The target was a thioredoxin family protein from Chitinophagaceae.

Target sequence: MRYLLVTLFIGISVLSAKAQQYEVVKDRTGKNLLKGFVTDSILRADTINYKWFGEHQAAYTPPETVVKAFADTKDNVSILIFFGTWCADSHYVIPRFYKILEQVGFDKNRLTVFALDRTKKDNAHFATNMNIAHVPTIIILKDGKELGRVVEYGPSGKFDEELATILKKAM

Starting minibinder sequence: MTVKEAKEEVKKALEDYEKSPKGSKKAAYNLFKALLNLFIVLKENGMPEEKAAEKLSKFEPYKVDEEQIKRIKEVLEEI

Modelled complex:
């Protein structure tokens, strides 16, 4: 009996070298904040510093009308988010917004997220050029044109319904 | 919008900027909007965000000098 020697092929997983496009800076009180391009993965991975992310997601059930507006338009729009890891309004809005995007399977390549310092600056001048005065701000774009934005909770106080109304312009 | 179409919009906005009076905030803003749109379109077409940002994110608002114009032209040739 001749046993064939099986050559062991070591499968090389391509480790994506994650180029960090954000920095950790300190505010005036010595508290760390993020500044630059971020994703939700950072907020989900650090459950000590960003415990608020999971808590606010757990507290929220996206309304069906909001989910439908996002589902119907998700292939036609791009989204910008400006927020502060230091900002309580951002702690409320951003995790809830991500829950909507998750439910509709929103393409992350259509989403761009900026963490801002306390002066409302990112590391690449996007916030200044988009006239961001308050966080969070969520901007809906279609074909390079702004359809609308929701600042903080929006005029009604229901940021999610405000966004759904803006998305009707993309239909 | 295709990458080619977004690149053409940047080229047009850059040409308009170069023909504008020096320091035109309107022309500089229009160029920034075209660059932002190209950044978004590149990502939507599969360019990793960090690569797109490295190419397109270092332009100061309302301040587009000859060095930045040269950089924009180089980026357009790269992609």
């Amino acid at each position: 009996m001749r046993y064939l020697l099986v050559t062991l092929f070591i499968g090389i997983s391509v480790l994506s070298a994650k180029a960090q496009q954000y920095e950790v800076v300190k505010d005036r009180t010595g508290k760390n904040l993020l500044k630059g391009f971020v994703t939700d993965s950072i907020l989900r991975a650090d459950t000590i510093n960003y415990k608020w992310f999971g808590e606010h997601q757990a507290a929220y059930t996206p309304p069906e009308t909001v989910v439908k507006a996002f589902a119907d338009t998700k292939d036609n729009v791009s989204i910008l988010i400006f927020f502060g890891t230091w900002c309580a309004d951002s702690h409320y809005v951003i995790p809830r917004f991500y829950k909507i995007l998750e439910q509709v399977g929103f393409d992350k390549n259509r989403l761009t997220v900026f963490a801002l310092d306390r002066t409302k600056k990112d590391n690449a001048h996007f916030a200044t050029n988009m006239n961001i005065a308050h966080v969070p701000t969520i901007i809906i774009l279609k074909d390079g044109k702004e359809l609308g934005r929701v600042v903080e909770y929006g005029p009604s106080g229901k940021f999610d319904e405000e966004l759904a109304t803006i998305l009707k312009k993309a239909m | 919008m295709t990458v080619k179409e977004a690149k053409e919009e940047v080229k047009k906005a850059l040409e308009d900027y170069e023909k504008s009076p020096k320091g035109s905030k309107k022309a500089a803003y229009n160029l920034f909007k075209a660059l932002l749109n190209l950044f978004i379109v590149l990502k939507e077409n599969g360019m990793p965000e960090e690569k797109a940002a490295e190419k397109l994110s270092k332009f100061e608002p309302y301040k587009v000098d000859e060095e930045q114009i040269k950089r924009i032209k180089e980026v357009l040739e790269e992609i």

All structures, and all judgments of whether binding rose, fell or held, were computed rather than measured.

With E44A/E60Q, the binder was predicted to be on par with the starting design. Alanine gave up the hydrogen bond to target S78 and the salt bridge to target R110, while binder Q60 added a hydrogen bond to target H125. These effects may have cancelled, or both may have been small. The starting sequence remained the working design.

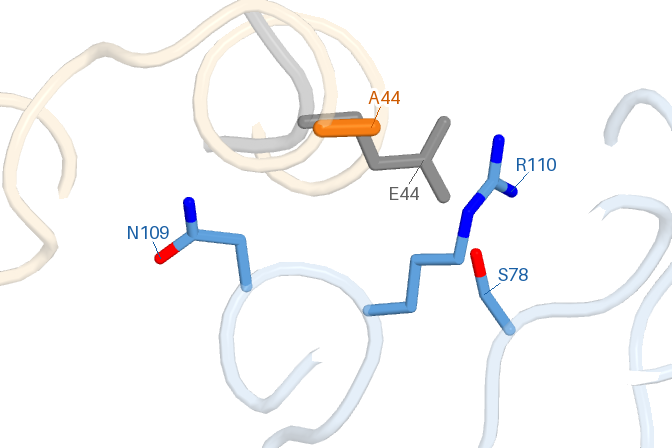
E44A is shown beside target S78, N109 and R110, with the old side chain gray, the new one orange and target residues blue. The close-ups each come from a single predicted structure, whose polar contacts are dashed; the text goes by what most predictions agree on, which may be fewer bonds.

For F39Q/E50Q/E60F, the predicted binding was far worse. Binder F39 had rested against target F37 and T112, E50 against target A19, and E60 against target H125. The variant could not be placed reliably, so its contacts were unknown, though trading a hydrophobic ring for glutamine was a plausible cost.

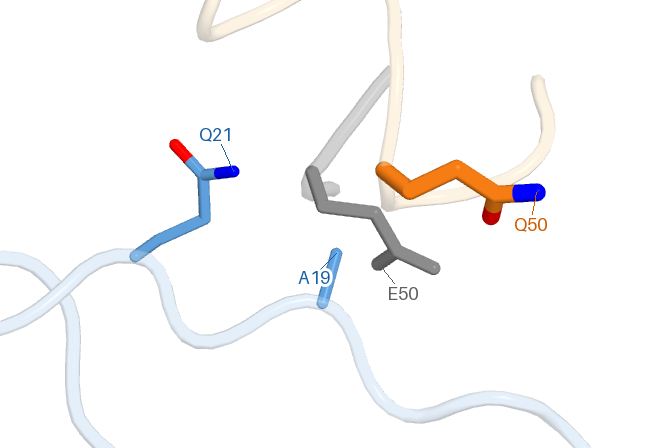
E50Q is laid onto the earlier pose, near target A19 and Q21.

With E44W/E49M/E50Y, modelled binding suffered greatly. Three binder glutamates became larger, uncharged residues, removing the salt bridge to target R110 and adding bulk near target F37 and A19. Crowding was possible, but no dependable arrangement of the complex emerged to confirm it.

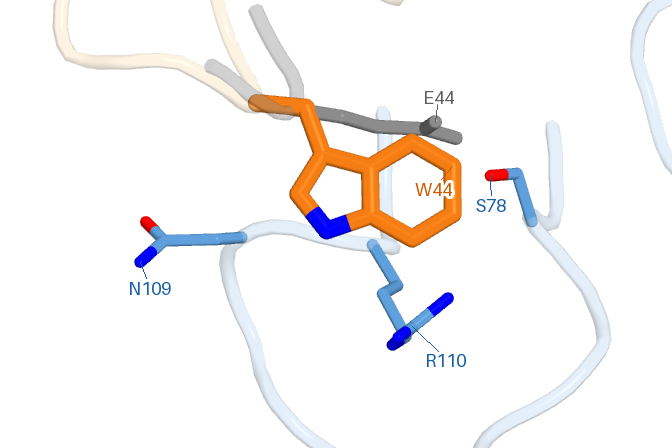
E44W is shown with target S78, N109 and R110.

The I40F/K43Q/F59L design was expected to bind far less avidly than the working design. Binder K43 had hydrogen-bonded to target T112 and the L111 backbone, whereas binder I40 and F59 had only grazed the surface. The shorter glutamine may have fallen out of reach, but the variant's position was too uncertain to tell.

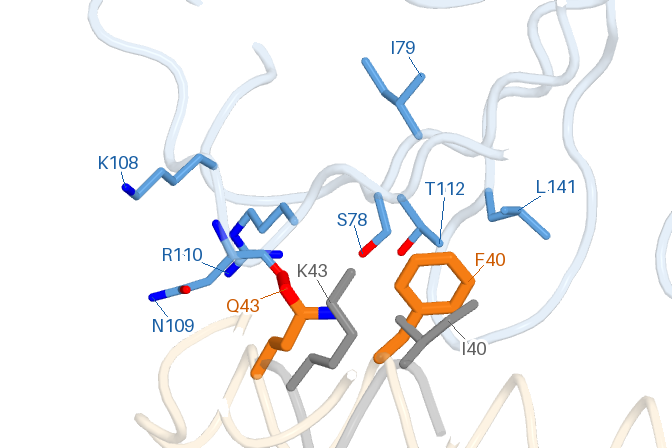
I40F and K43Q are shown with target S78, K108, R110, T112 and L141.

Carrying Y29K/P61Q, the binder was predicted to outperform the working design by a wide margin. Binder Y29 had only brushed target N129, and K29 found no lasting partner. Binder P61 had simply leaned on N129, but Q61 formed backbone-mediated hydrogen bonds with it, as did binder F59. Proline lacks a backbone NH and restricts the chain, so removing it may have let this loop pair with the target. Binder F39 also reached target F126, and binder Y62 reached target T128. Both substitutions were kept.

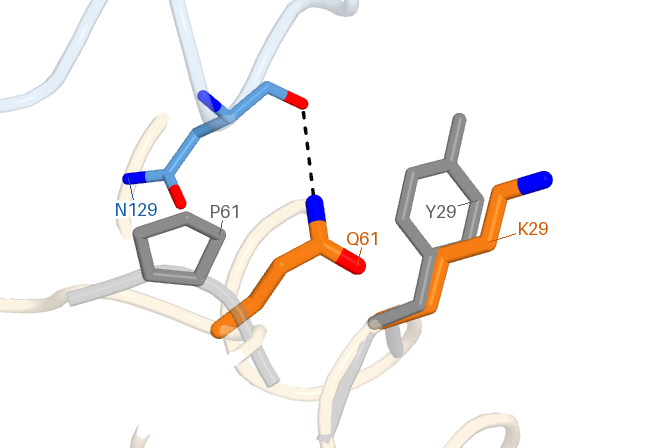
P61Q and Y29K are shown near target N129, with the old binder laid onto the new pose.

K43R/E50V/E60Q gave a better predicted binder. R43 kept the lysine's hydrogen bonds to target L111 and T112 and added one to the target K108 backbone, as suits a guanidinium group with several donors. Binder V50 lay against target Q21 and F37, where glutamate had met Q20, and binder Q60 stayed on target H125. The binder shifted, bringing its A53 and L56 onto target F126 and its L36 off it. All three substitutions entered the working design.

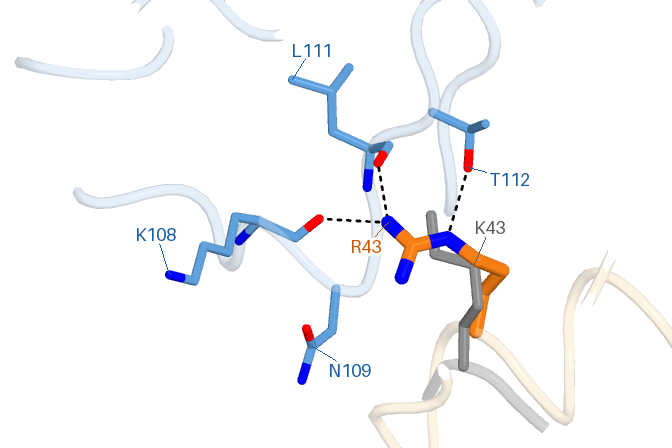
K43R is shown with target K108, N109, L111 and T112.

For F32N/R43K, the interface was computed to bind far worse. Binder F32 had covered target N129 and M130, but the small, polar asparagine reached only N129. Lysine lost the bond to target K108, and the binder moved, drawing its F39 away from target F126. Either substitution could have contributed.

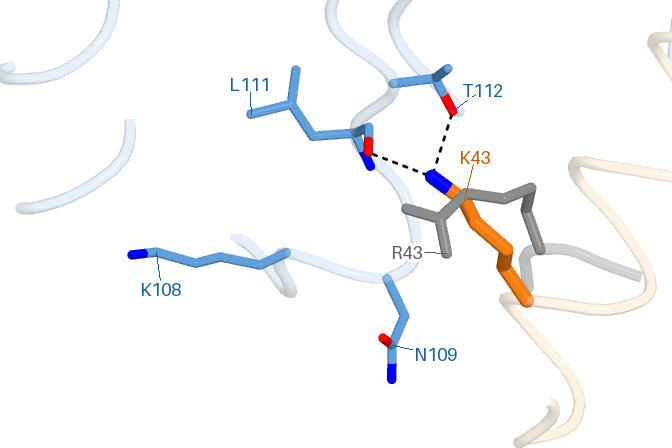
R43K is shown beside target K108, N109, L111 and T112.

With R43K/Q61G, predicted binding fell sharply. The bond to target K108 disappeared again, and glycine lost the hydrogen bonds to target N129 as the binder shifted. Glycine has a backbone NH, so that alone was apparently insufficient here; its flexibility may have loosened the loop.

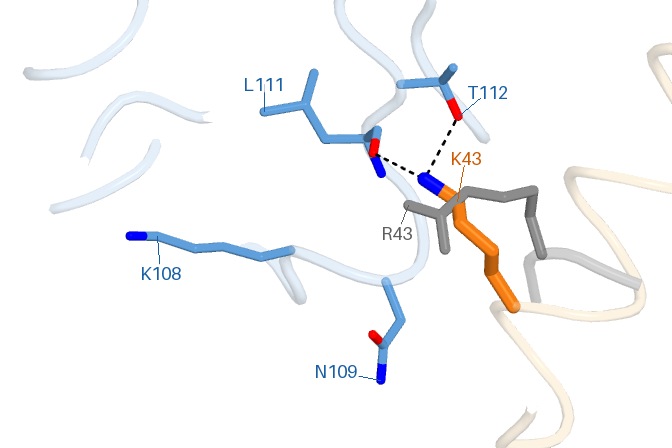
R43K is drawn with target K108, N109, L111 and T112.

The F39H/E49K/A53I design was expected to bind much less tightly than the working design. Binder F39 and A53 had both touched target F126, and binder E49 had hydrogen-bonded to target Q21. A more polar ring, a reversed charge or extra bulk could each have disturbed this patch, but no trustworthy structure was available to distinguish them.

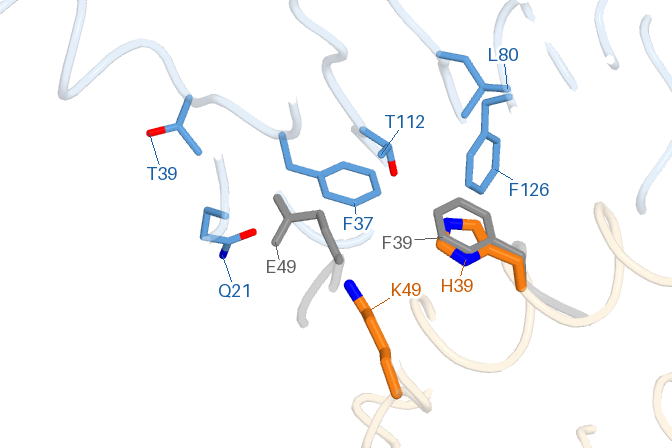
E49K and F39H are laid onto the earlier pose, near target Q21, F37, T112 and F126.

Bearing F32L/N37R/V50A, the binder was predicted to fall well short of the working design. Binder R37 gained a hydrogen bond to the target G144 backbone, but L32 no longer reached target M130 and A50 lost target F37. The binder also moved, suggesting that the smaller hydrophobic side chains seated it less well.

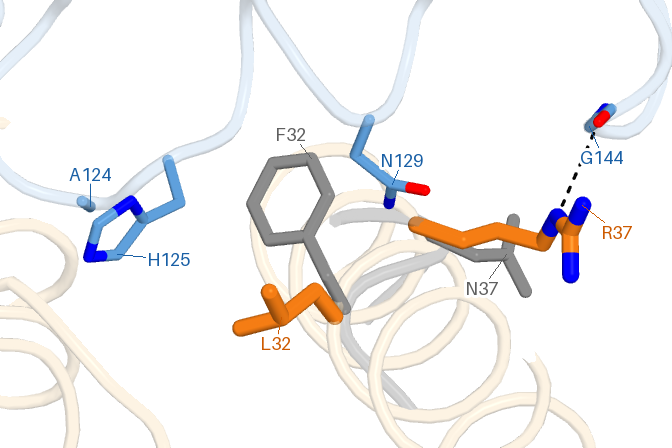
F32L and N37R are shown near target H125, N129 and G144, with the old binder laid onto the new pose.

F32Y/R43K/V50E made a poorer predicted binder. Tyrosine preserved the contacts with target N129 and M130, but lysine lost target K108 and glutamate lost target F37. Binder A53 and L56 also left target F126. The decline was milder than with F32N/R43K, consistent with a preference for an aromatic ring at binder position 32.

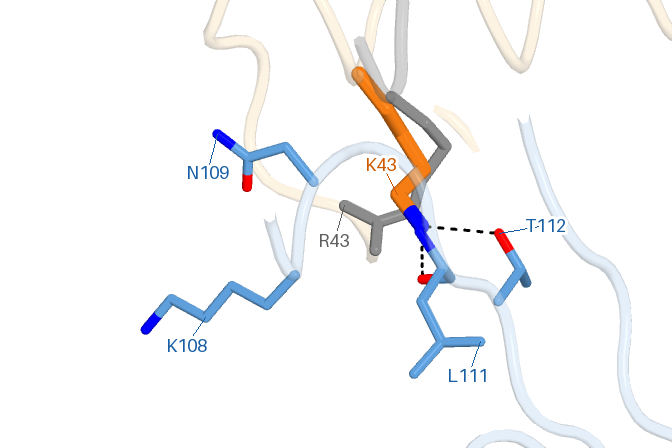
R43K appears alongside target K108, N109, L111 and T112.

For I40F/Q61R, modelled binding was far worse. Binder R61 retained the hydrogen bonds to target N129, and binder F40 added target L80, R110 and T112 to the isoleucine's contact with S78. However, the binder's third helix lost contacts with target Q21, F37 and F126. The larger ring may have gained local packing at the expense of the overall fit.

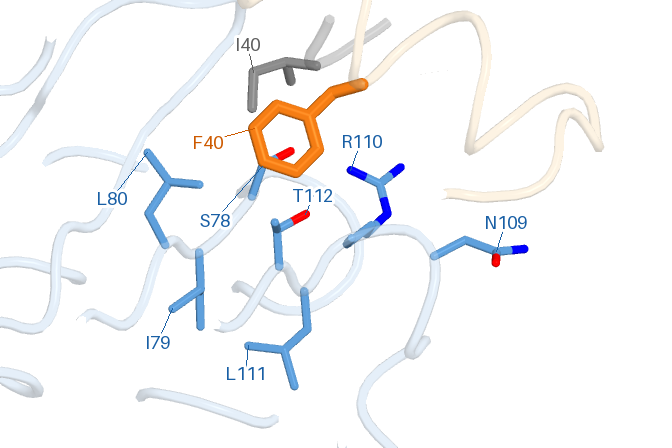
I40F is shown with target S78, L80, R110 and T112.

With F32Q/F39A/K58E, computed binding suffered badly. Binder Q32 hydrogen-bonded to target N129 but left M130, and binder A39 lost target T112 and F126. In the shifted complex, binder E58 met target F37 and F114, where lysine had only skimmed H125. The new contacts apparently could not make up for two missing aromatic rings.

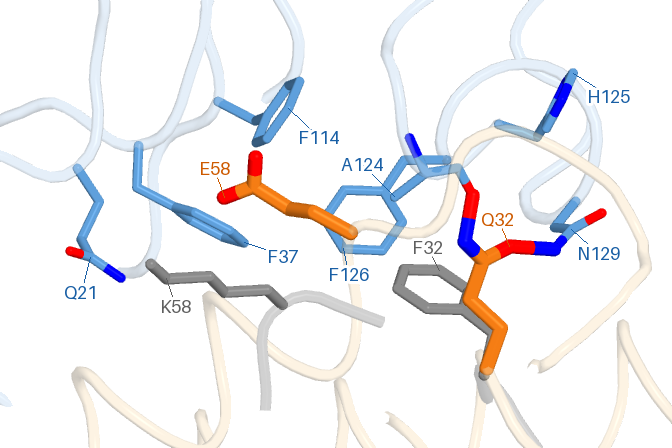
F32Q and K58E are shown near target F37, F114, F126 and N129, with the old binder laid onto the new pose.

The L36R/R43H/Q61N design was expected to bind far more weakly than the working design. It put a charge where binder L36 had met the hydrophobic target M130, and shortened the side chain that had linked target K108, L111 and T112. Both were plausible costs, although the complex could not be modelled with confidence.

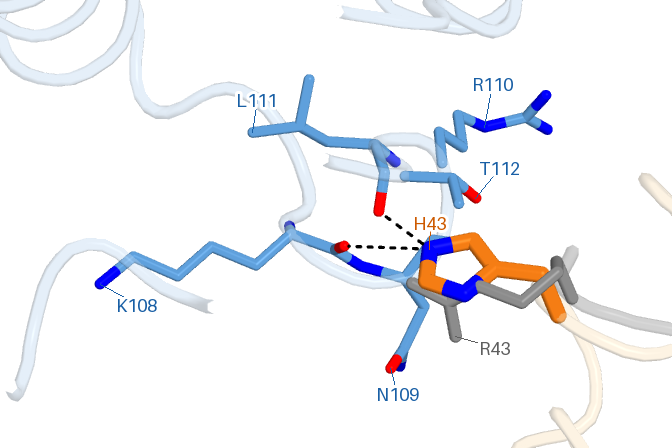
R43H is shown with target K108, N109, R110, L111 and T112.

Carrying N37S/Q60E/Y62Q, the binder was predicted to outperform the working design. Binder S37 kept the asparagine's contact with target G144 and added a hydrogen bond to its backbone. Binder E60 stayed on target H125, while Q62 gave up the tyrosine's contact with target T128 and its bond to N131. Elsewhere, binder E9 formed a salt bridge with target K145, and binder L36 and I40 reached target F126 and L80, respectively. The smaller serine may have allowed a closer fit, though it was never tested alone. All three substitutions were carried forward.

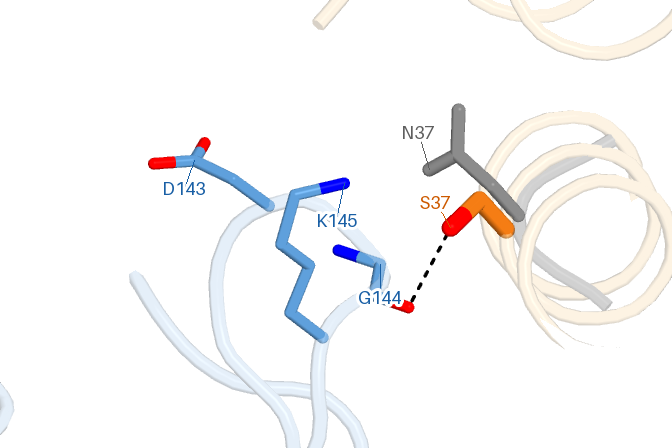
N37S is shown with target D143, G144 and K145.

M1W/E49D/A53K produced a much poorer predicted binder. W1 settled against target D143 and G144, but the shorter D49 lost target F37, and K53 left target F37 and F126 for Q21. The binder shifted and lost its salt bridge to target K145. A long, charged residue probably suited that aromatic patch less well than alanine.

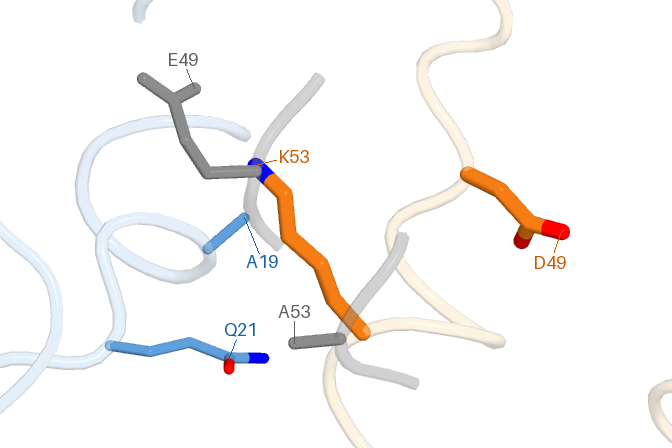
A53K and E49D are shown near target A19 and Q21, with the old binder laid onto the new pose.

The best design overall carried Y29K/N37S/K43R/E50V/P61Q/Y62Q. It was predicted to bind far better than the start, with a confidently modelled interface.

Final sequence: MTVKEAKEEVKKALEDYEKSPKGSKKAAKNLFKALLSLFIVLRENGMPEVKAAEKLSKFEQQKVDEEQIKRIKEVLEEI

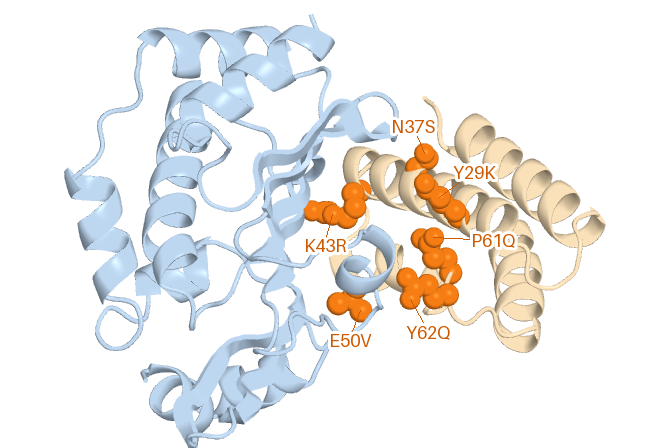
The final complex is shown with the target pale blue, the binder pale orange and side chains that differ from the start as orange spheres.

The predictions favored a hydrophobic binder face over target F37, L80, F126 and M130. On the binder, this meant aromatic rings at 32 and 39, aliphatic residues at 36, 40 and 56, and compact nonpolar residues at 50 and 53. Around that face, they favored hydrogen bonds to the target's backbone: arginine at 43 for target K108 and L111, serine at 37 for target G144, and glutamine at 61 for target N129. Binder E9 and E44 supplied salt bridges, although E44 appeared replaceable.

Because substitutions always came in groups, the warnings remained inferences. The predictions disfavored designs that removed either phenylalanine ring, put a positive charge at binder 36 or 53, enlarged 40, gave up arginine at 43, or had proline or glycine at 61.